# Shaping a minibinder around the loops of a DUF4183 domain

The target, from a Paenibacillus DUF4183 domain-containing protein: MPPSLIKLFVAASSVITGTVTTTTTTAVNDSVRRFDAVVTAPMIDAGAGTTTIADTSFRDDSGTAVAAGALPVPPAGGYYNLYANGMLQEGELSTLSATNLVITTAALLPGTPVIVEIHDYTGTTSASASTPNLTVTTTVNT

The starting 64-residue minibinder: NSSSRSSEYGLDMTREDRRILRVMDRYGMDENREKLYRWLASGDERKLRRIRRNMRRIMRALEQ

In silico complex, binder last:
């Protein structure tokens, strides 16, 4: 500030008007893995009313047996479908873990094909872009 | 035969139990057959009711 000038106090206020438009783009990724097994007599427990299929009794899409402890469980946000004899089963009729599938019925005959279909959405992405259309009006008080 | 055919192994088996055993044999359900014999011998009525109920469900599925 030059010392030869009279210093004036300036008050200013600003008002912002307008809009901000946000566009969100979501790219859904549904990664599907399938595992199949055939029910055998040892899997059926008529006393408990269950059919238990060990992880190693499943084969992946390549026909390769699942390694012990490697049966995938759907990650958070995912789910699995269970098909017995080609018919989709309700999700509450089974419990899937990394080591087995337990179906709450003994009424599946030996020889019945079973498919577990794993849906994994963790590859889904979302991006947002905002476009402002704003006007600033400044009032200067002298 | 009105005599004790139900006692082939000294067990008191019903006609339904014999039908259950034939189904278990046909489908190779050896562990379940072993359970049925064990519970018949021990008189475990709770376990017998449960295994009979579940086997009736299997037998109904076979009739379809």
């Amino acid at each position: 500030m030059p010392p030869s000038l009279i210093k004036l106090f300036v008050a200013a206020s600003s008002v912002i008007t307008g809009t901000v438009t946000t566009t969100t783009t979501t790219a859904v990724n549904d990664s599907v893995r399938r595992f199949d097994a055939v029910v055998t007599a040892p899997m059926i427990d008529a006393g408990a009313g269950t059919t238990t299929i060990a992880d190693t009794s499943f084969r992946d899409d390549s026909g390769t047996a699942v390694a012990a402890g490697a049966l995938p469980v759907p990650p958070a946000g995912g789910y699995y479908n269970l098909y017995a004899n080609g018919m989709l089963q309700e999700g509450e009729l089974s419990t899937l873990s990394a080591t087995n599938l337990v179906i709450t019925t003994a009424a599946l005959l030996p020889g019945t094909p079973v498919i577990v279909e794993i849906h994994d959405y963790t590859g889904t992405t979302s991006a947002s872009a905002s476009t402002p259309n704003l006007t600033v009006t400044t009032t200067v008080n002298t | 035969n009105s005599s004790s055919r139900s006692s082939e192994y000294g067990l008191d088996m019903t006609r339904e139990d014999r039908r259950i055993l034939r189904v278990m044999d046909r489908y190779g359900m050896d562990e379940n057959r072993e359970k049925l014999y064990r519970w018949l011998a021990s008189g475990d009525e709770r376990k017998l009711r449960r295994i009979r109920r579940n086997m009736r469900r299997i037998m109904r599925a076979l009739e379809q």

The site centered on the target's Ile44–Asp45–Ala46–Gly47–Ala48–Gly49 loop, flanked by helical Ala41 and Pro42 and a second loop spanning Ala106 to Pro110. The binder faced it mainly with helices 2 and 3. Every structure and effect described here was computed rather than measured. Each step was compared with the parent sequence, the best design up to that point.

## Around the central loop

Introducing N32A/L62Y sharply lowered the binder's predicted affinity. Its Asn32 had hydrogen-bonded to the backbone of target Ile44 and Ala46, which alanine's side chain cannot do, and its Leu62 had rested on target Leu109. No reliable pose emerged, and either substitution could have been responsible.

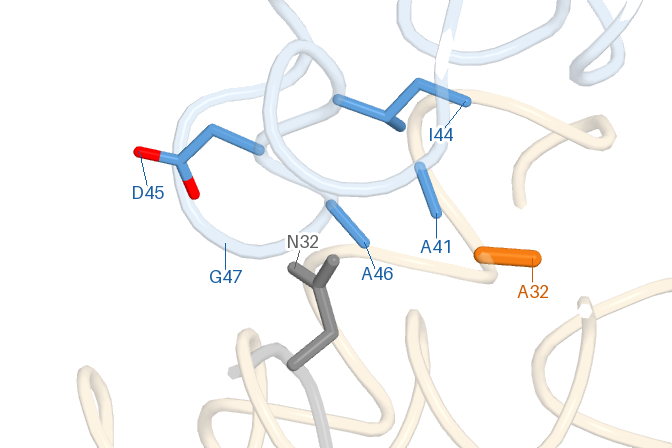
N32A overlaid on the parent's pose near target Ile44 and Ala46, with the old side chain gray, the new one orange and target residues blue. Only one of the repeated predictions is pictured each time, with dashes for its possible hydrogen bonds; the text follows the consensus of the predictions, so the two can differ.

The Y27F/M29A/I58M variant's predicted affinity also fell steeply. Binder Tyr27, Met29 and Ile58 had packed against target Pro110, Ile44 and Ala106, respectively. The variant could not be placed with confidence, so the cause stayed unclear.

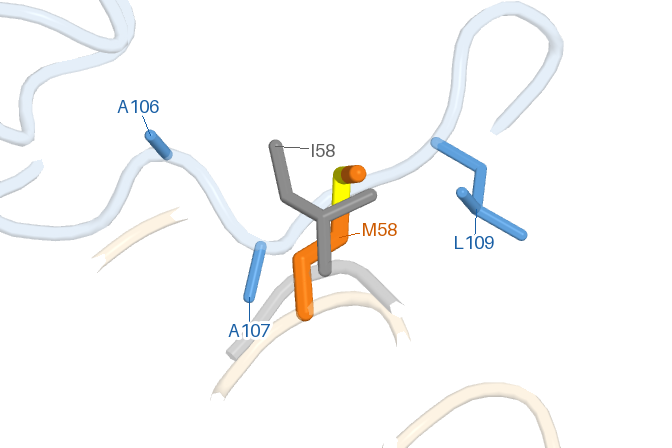
I58M overlaid on the parent's pose near target Ala106, Ala107 and Leu109.

For N54H/R57E, the computed verdict was destabilizing for binding. In helix 3, Asn54 had hydrogen-bonded to the backbone of target Ala46, while Arg57 only grazed target Ala107. The new pose was uncertain, but a histidine ring may not reproduce the amide's bonding geometry.

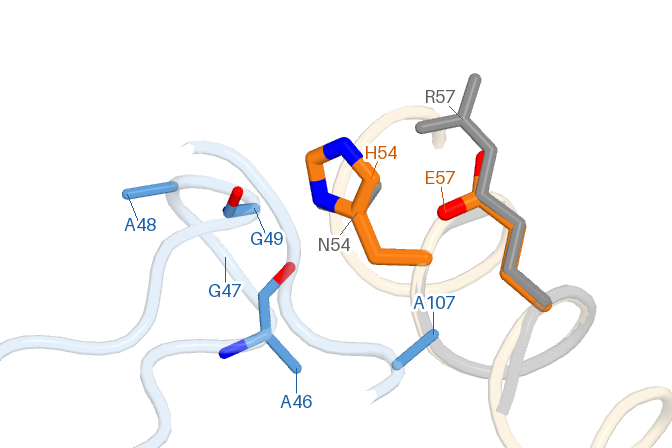
N54H/R57E beside target Ala46 to Gly49 and Ala107.

E31A/L62F tightened the binder's modelled hold and became the parent sequence. In helix 2, Glu31 had brushed target Pro42, and alanine made no stable contact. At the end of helix 3, Phe62 covered target Leu108 as well as Leu109. Broader hydrophobic contact may have helped, as might removing an acid near target Asp45.

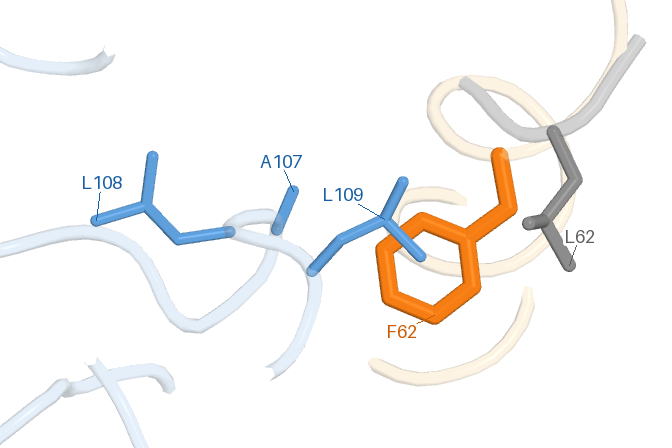
L62F beside target Ala107, Leu108 and Leu109.

## The glycine-rich stretch

What R50Y/I51L did, basically, was greatly reduce predicted binding. In helix 3, Arg50 had hydrogen-bonded to the backbone of target Gly47 and Ala48, whereas tyrosine simply lay against Gly47 and Gly49. Binder Leu51 kept isoleucine's contact with Gly47 but lost Ala46, and the whole pose shifted.

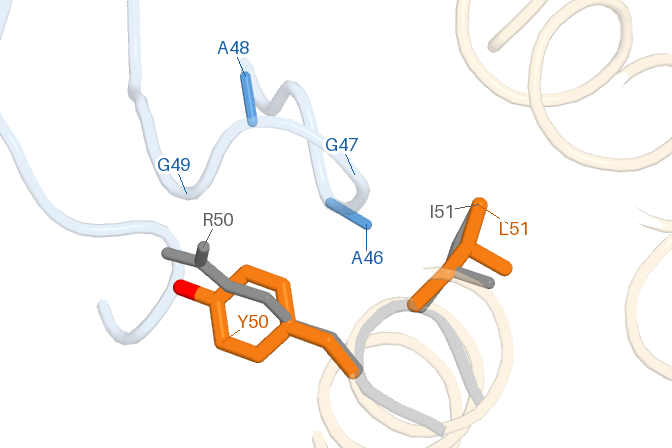
R50Y/I51L near target Ala46 to Gly49, with the old binder overlaid on the new pose.

Introducing G28L/M29I/R50Y lowered predicted affinity drastically, leaving no dependable pose. Gly28 and Met29, in the binder's loop, had only skimmed the target around Ala41. Besides giving up the Arg50 hydrogen bonds, the variant replaced a flexible glycine, which may have strained that loop.

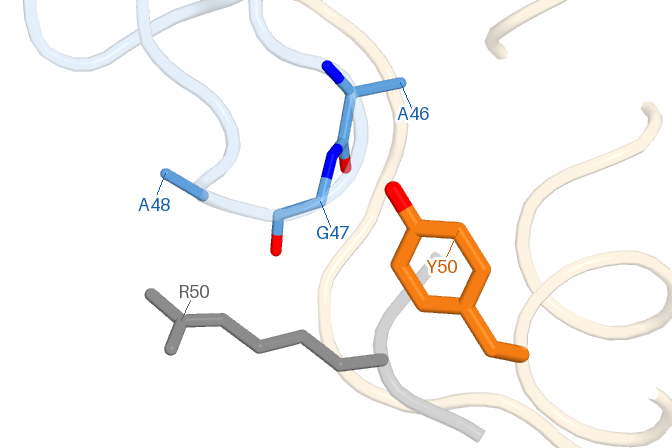
R50Y overlaid on the parent's pose near target Ala46, Gly47 and Ala48.

The W39Y/I51L/F62L variant's computed affinity decreased greatly. Binder Tyr39 hardly reached target Gly47, where tryptophan had packed, and Leu62 lost phenylalanine's contacts with target Leu108 and Leu109. Binder Leu51 still met Ala46 and Gly47, suggesting that the trouble lay with the other two substitutions.

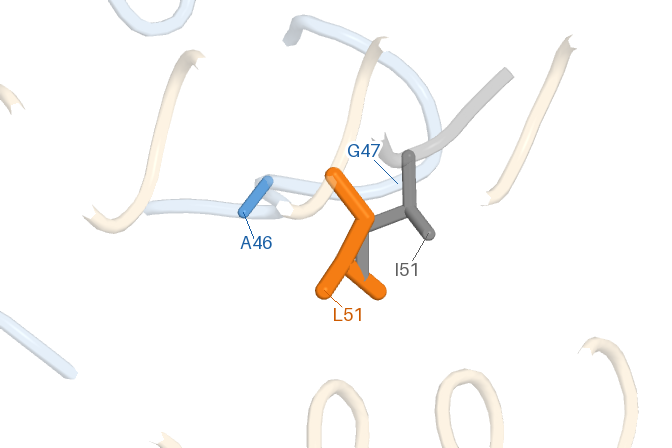
I51L beside target Ala46 and Gly47.

N32S/R50Y/I51L was predicted to be stabilizing for binding and was carried forward. Binder Ser32 preserved the backbone hydrogen bonds to target Ile44 and Ala46 but no longer packed on Ala46. Binder Tyr50 lay over Gly47 and Gly49, and Leu51 reached both Ala46 and Gly47. Only N32S separated this variant from R50Y/I51L, so serine made the difference in this setting, perhaps by letting the target loop settle closer.

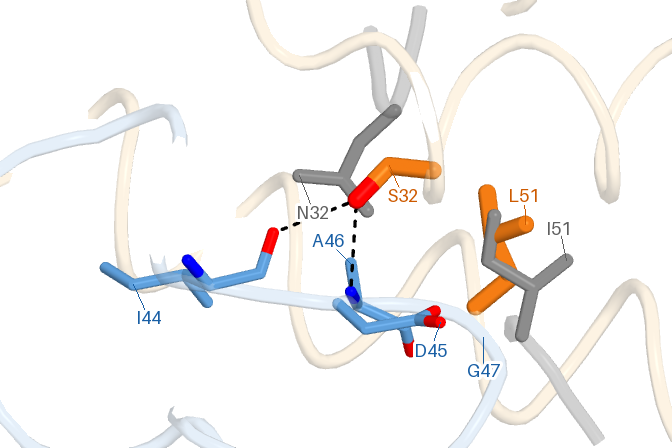
N32S and I51L beside target Ile44 to Gly47.

W39Y alone left the predicted hold tighter and joined the parent sequence. In helix 2, tyrosine retained tryptophan's packing on target Gly47 and added a hydrogen bond to its backbone, while binder Arg57 gained contact with target Leu109. Glycine leaves its backbone accessible, which probably suited the hydroxyl. Tyr39 had made no such bond in the earlier W39Y/I51L/F62L variant, so its benefit seemed to depend on its surroundings.

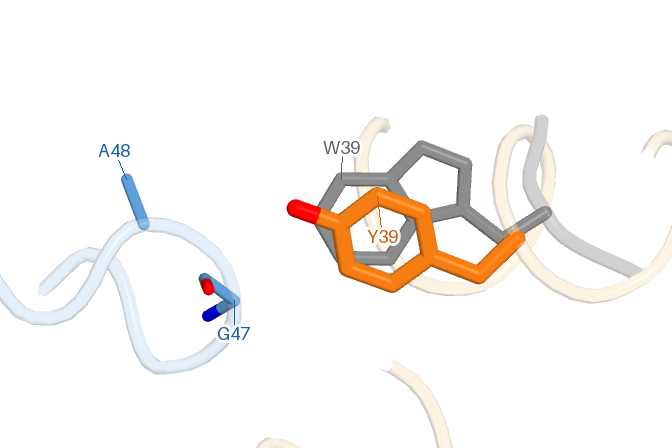
W39Y beside target Gly47 and Ala48.

## Asp45, Ala46 and their neighbors

What K35E/I58L did was severely reduce predicted binding. Lys35, in helix 2, had formed a salt bridge with target Asp45, and binder Ile58 by now packed on target Ile44. The model found no convincing pose. Repulsion between glutamate and Asp45 was a likely cause, though untested on its own.

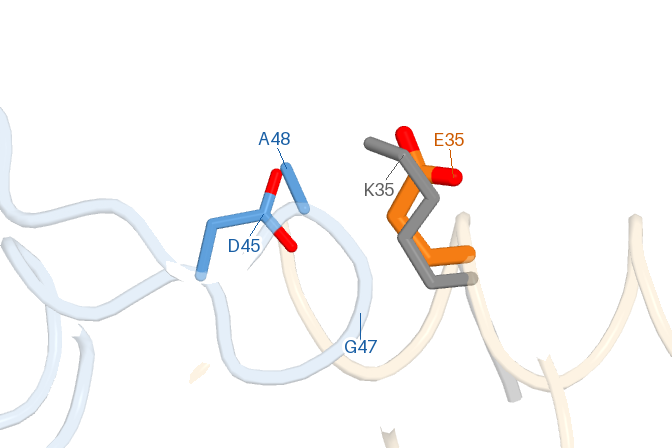
K35E near target Asp45, Gly47 and Ala48.

Introducing N54F caused a large drop in predicted affinity and left the pose unresolved. Binder Asn54 had both packed on target Ala46 and hydrogen-bonded to its backbone. Phenylalanine cannot make that bond, and together with the histidine result, this suggested a position suited to a compact polar side chain.

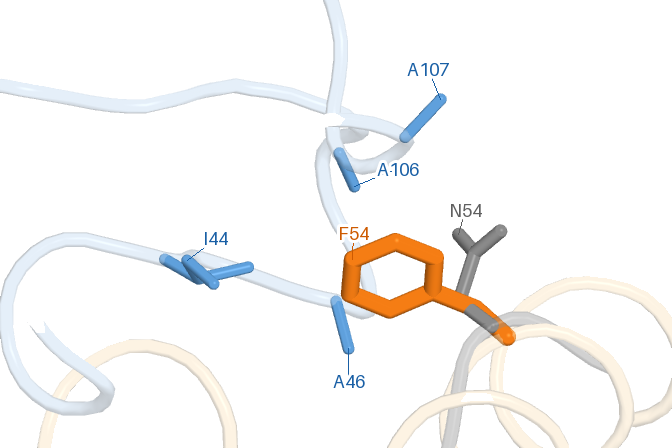
N54F overlaid on the parent's pose near target Ile44, Ala46, Ala106 and Ala107.

The M29F/A31T/K35E variant's expected affinity fell far below the parent's, with no trustworthy placement. Binder Met29 had packed on target Ala41, and Ala31 on target Asp45. Both grew bulkier, while the charge reversal at position 35 again removed the salt bridge partner of Asp45.

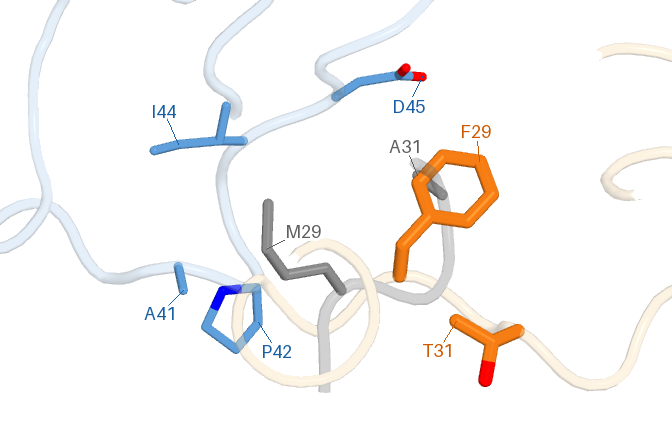
M29F and A31T overlaid on the parent's pose near target Ala41, Pro42, Ile44 and Asp45.

## Helix 3 and the rim of the site

The modelled verdict on L51T/F62Y was roughly neutral for binding, and the parent sequence stayed. Binder Thr51 kept leucine's contacts with target Ala46 and Gly47. Binder Phe62 had by then moved onto target Pro110, and tyrosine held that contact while adding target Ala41. Both positions appeared to tolerate a hydroxyl here.

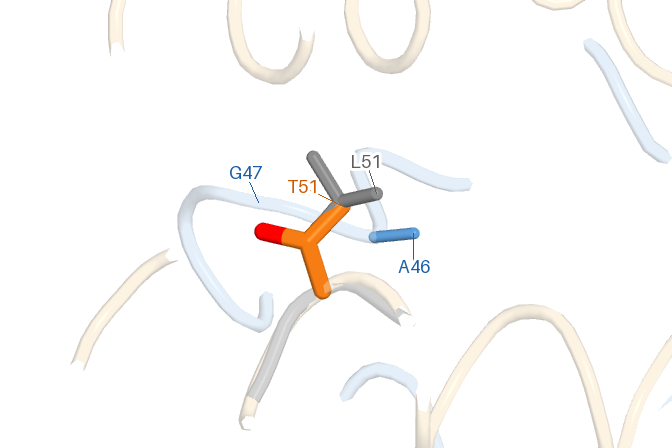
L51T beside target Ala46 and Gly47.

Y27H/Y50L/M55Y left the predicted hold much looser and the pose in doubt. Binder Tyr27 had been marginal, but Tyr50 had covered target Gly47 and Gly49, and Met55 had packed on target Ala46. Losing a flat ring over the glycines or crowding the alanine could each explain the result.

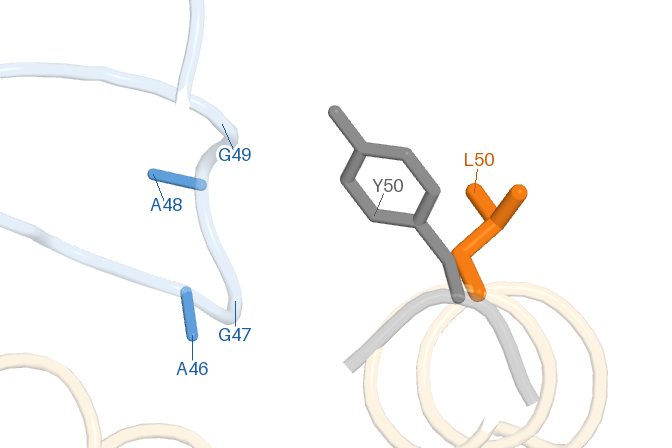
Y50L overlaid on the parent's pose near target Ala46 to Gly49.

What M29G/A31V/L51I did was cut computed binding heavily, with no clear pose remaining. It removed the binder side chain that met target Ala41 and put β-branched residues where Ala31 had met target Asp45 and Leu51 had met Ala46 and Gly47. Since β-branched threonine had been tolerated at 51, the other substitutions seemed likelier causes.

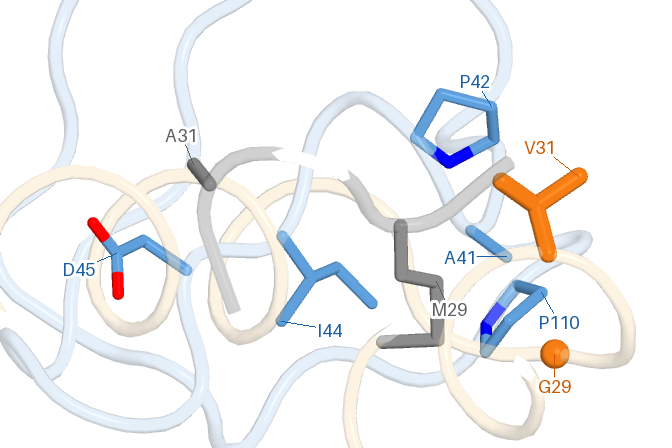
M29G and A31V overlaid on the parent's pose near target Ala41, Pro42, Ile44 and Asp45.

Introducing A31Y/K35N/R57V greatly lowered predicted affinity. Binder Tyr31 still packed on target Asp45, but Asn35 offered that residue a hydrogen bond in place of lysine's salt bridge. Binder Val57 scarcely reached target Leu109, whereas arginine had packed on both Ala107 and Leu109. Lost charge pairing and shorter reach may both have contributed.

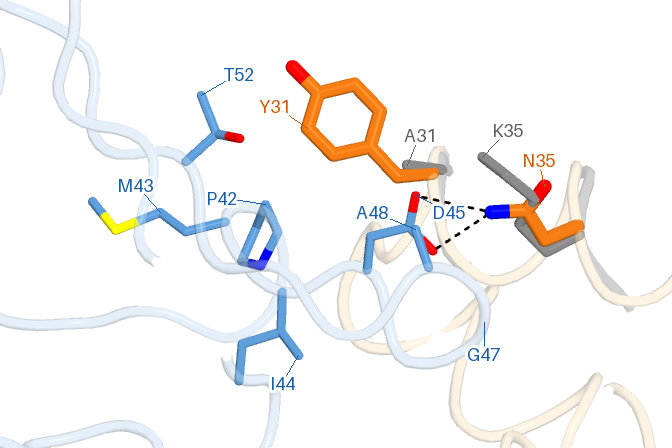
K35N and A31Y near target Pro42 to Asp45, Gly47 and Ala48.

## What this target wants

The best design carried E31A/N32S/W39Y/R50Y/I51L/L62F. Its interface was modelled confidently, and it was predicted to bind far better than the starting design.

Its sequence: NSSSRSSEYGLDMTREDRRILRVMDRYGMDASREKLYRYLASGDERKLRYLRRNMRRIMRAFEQ

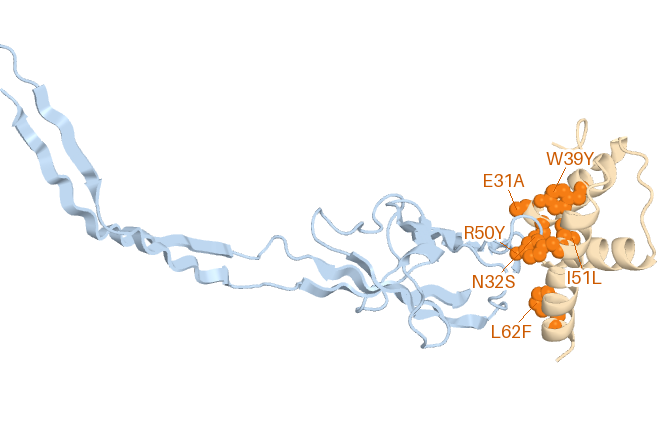
The final complex, with the target pale blue, the binder pale orange and side chains that differ from the start as orange spheres.

The predictions favored a binder that hydrogen-bonded to the central loop's exposed backbone: Ser32 to target Ile44 and Ala46, Asn54 to Ala46, and Tyr39 to Gly47. They also favored a positive Lys35 opposite target Asp45, with a small Ala31 beside it. A flat Tyr50 suited the target's glycines when accompanied by Ser32, and binder Leu51 and Met55 enclosed Ala46, although threonine also served at 51.

At the rim, the preferred design placed Met29 on target Ala41, Ile58 on Ile44, the long Arg57 along Ala107 and Leu109, and an aromatic ring at 62 on Pro110. The predictions argued against a ring at binder position 54 and, less directly because those substitutions came in groups, against removing the positive charge at 35, losing the hydrogen-bonding group at 32, enlarging Ala31 or replacing Met29.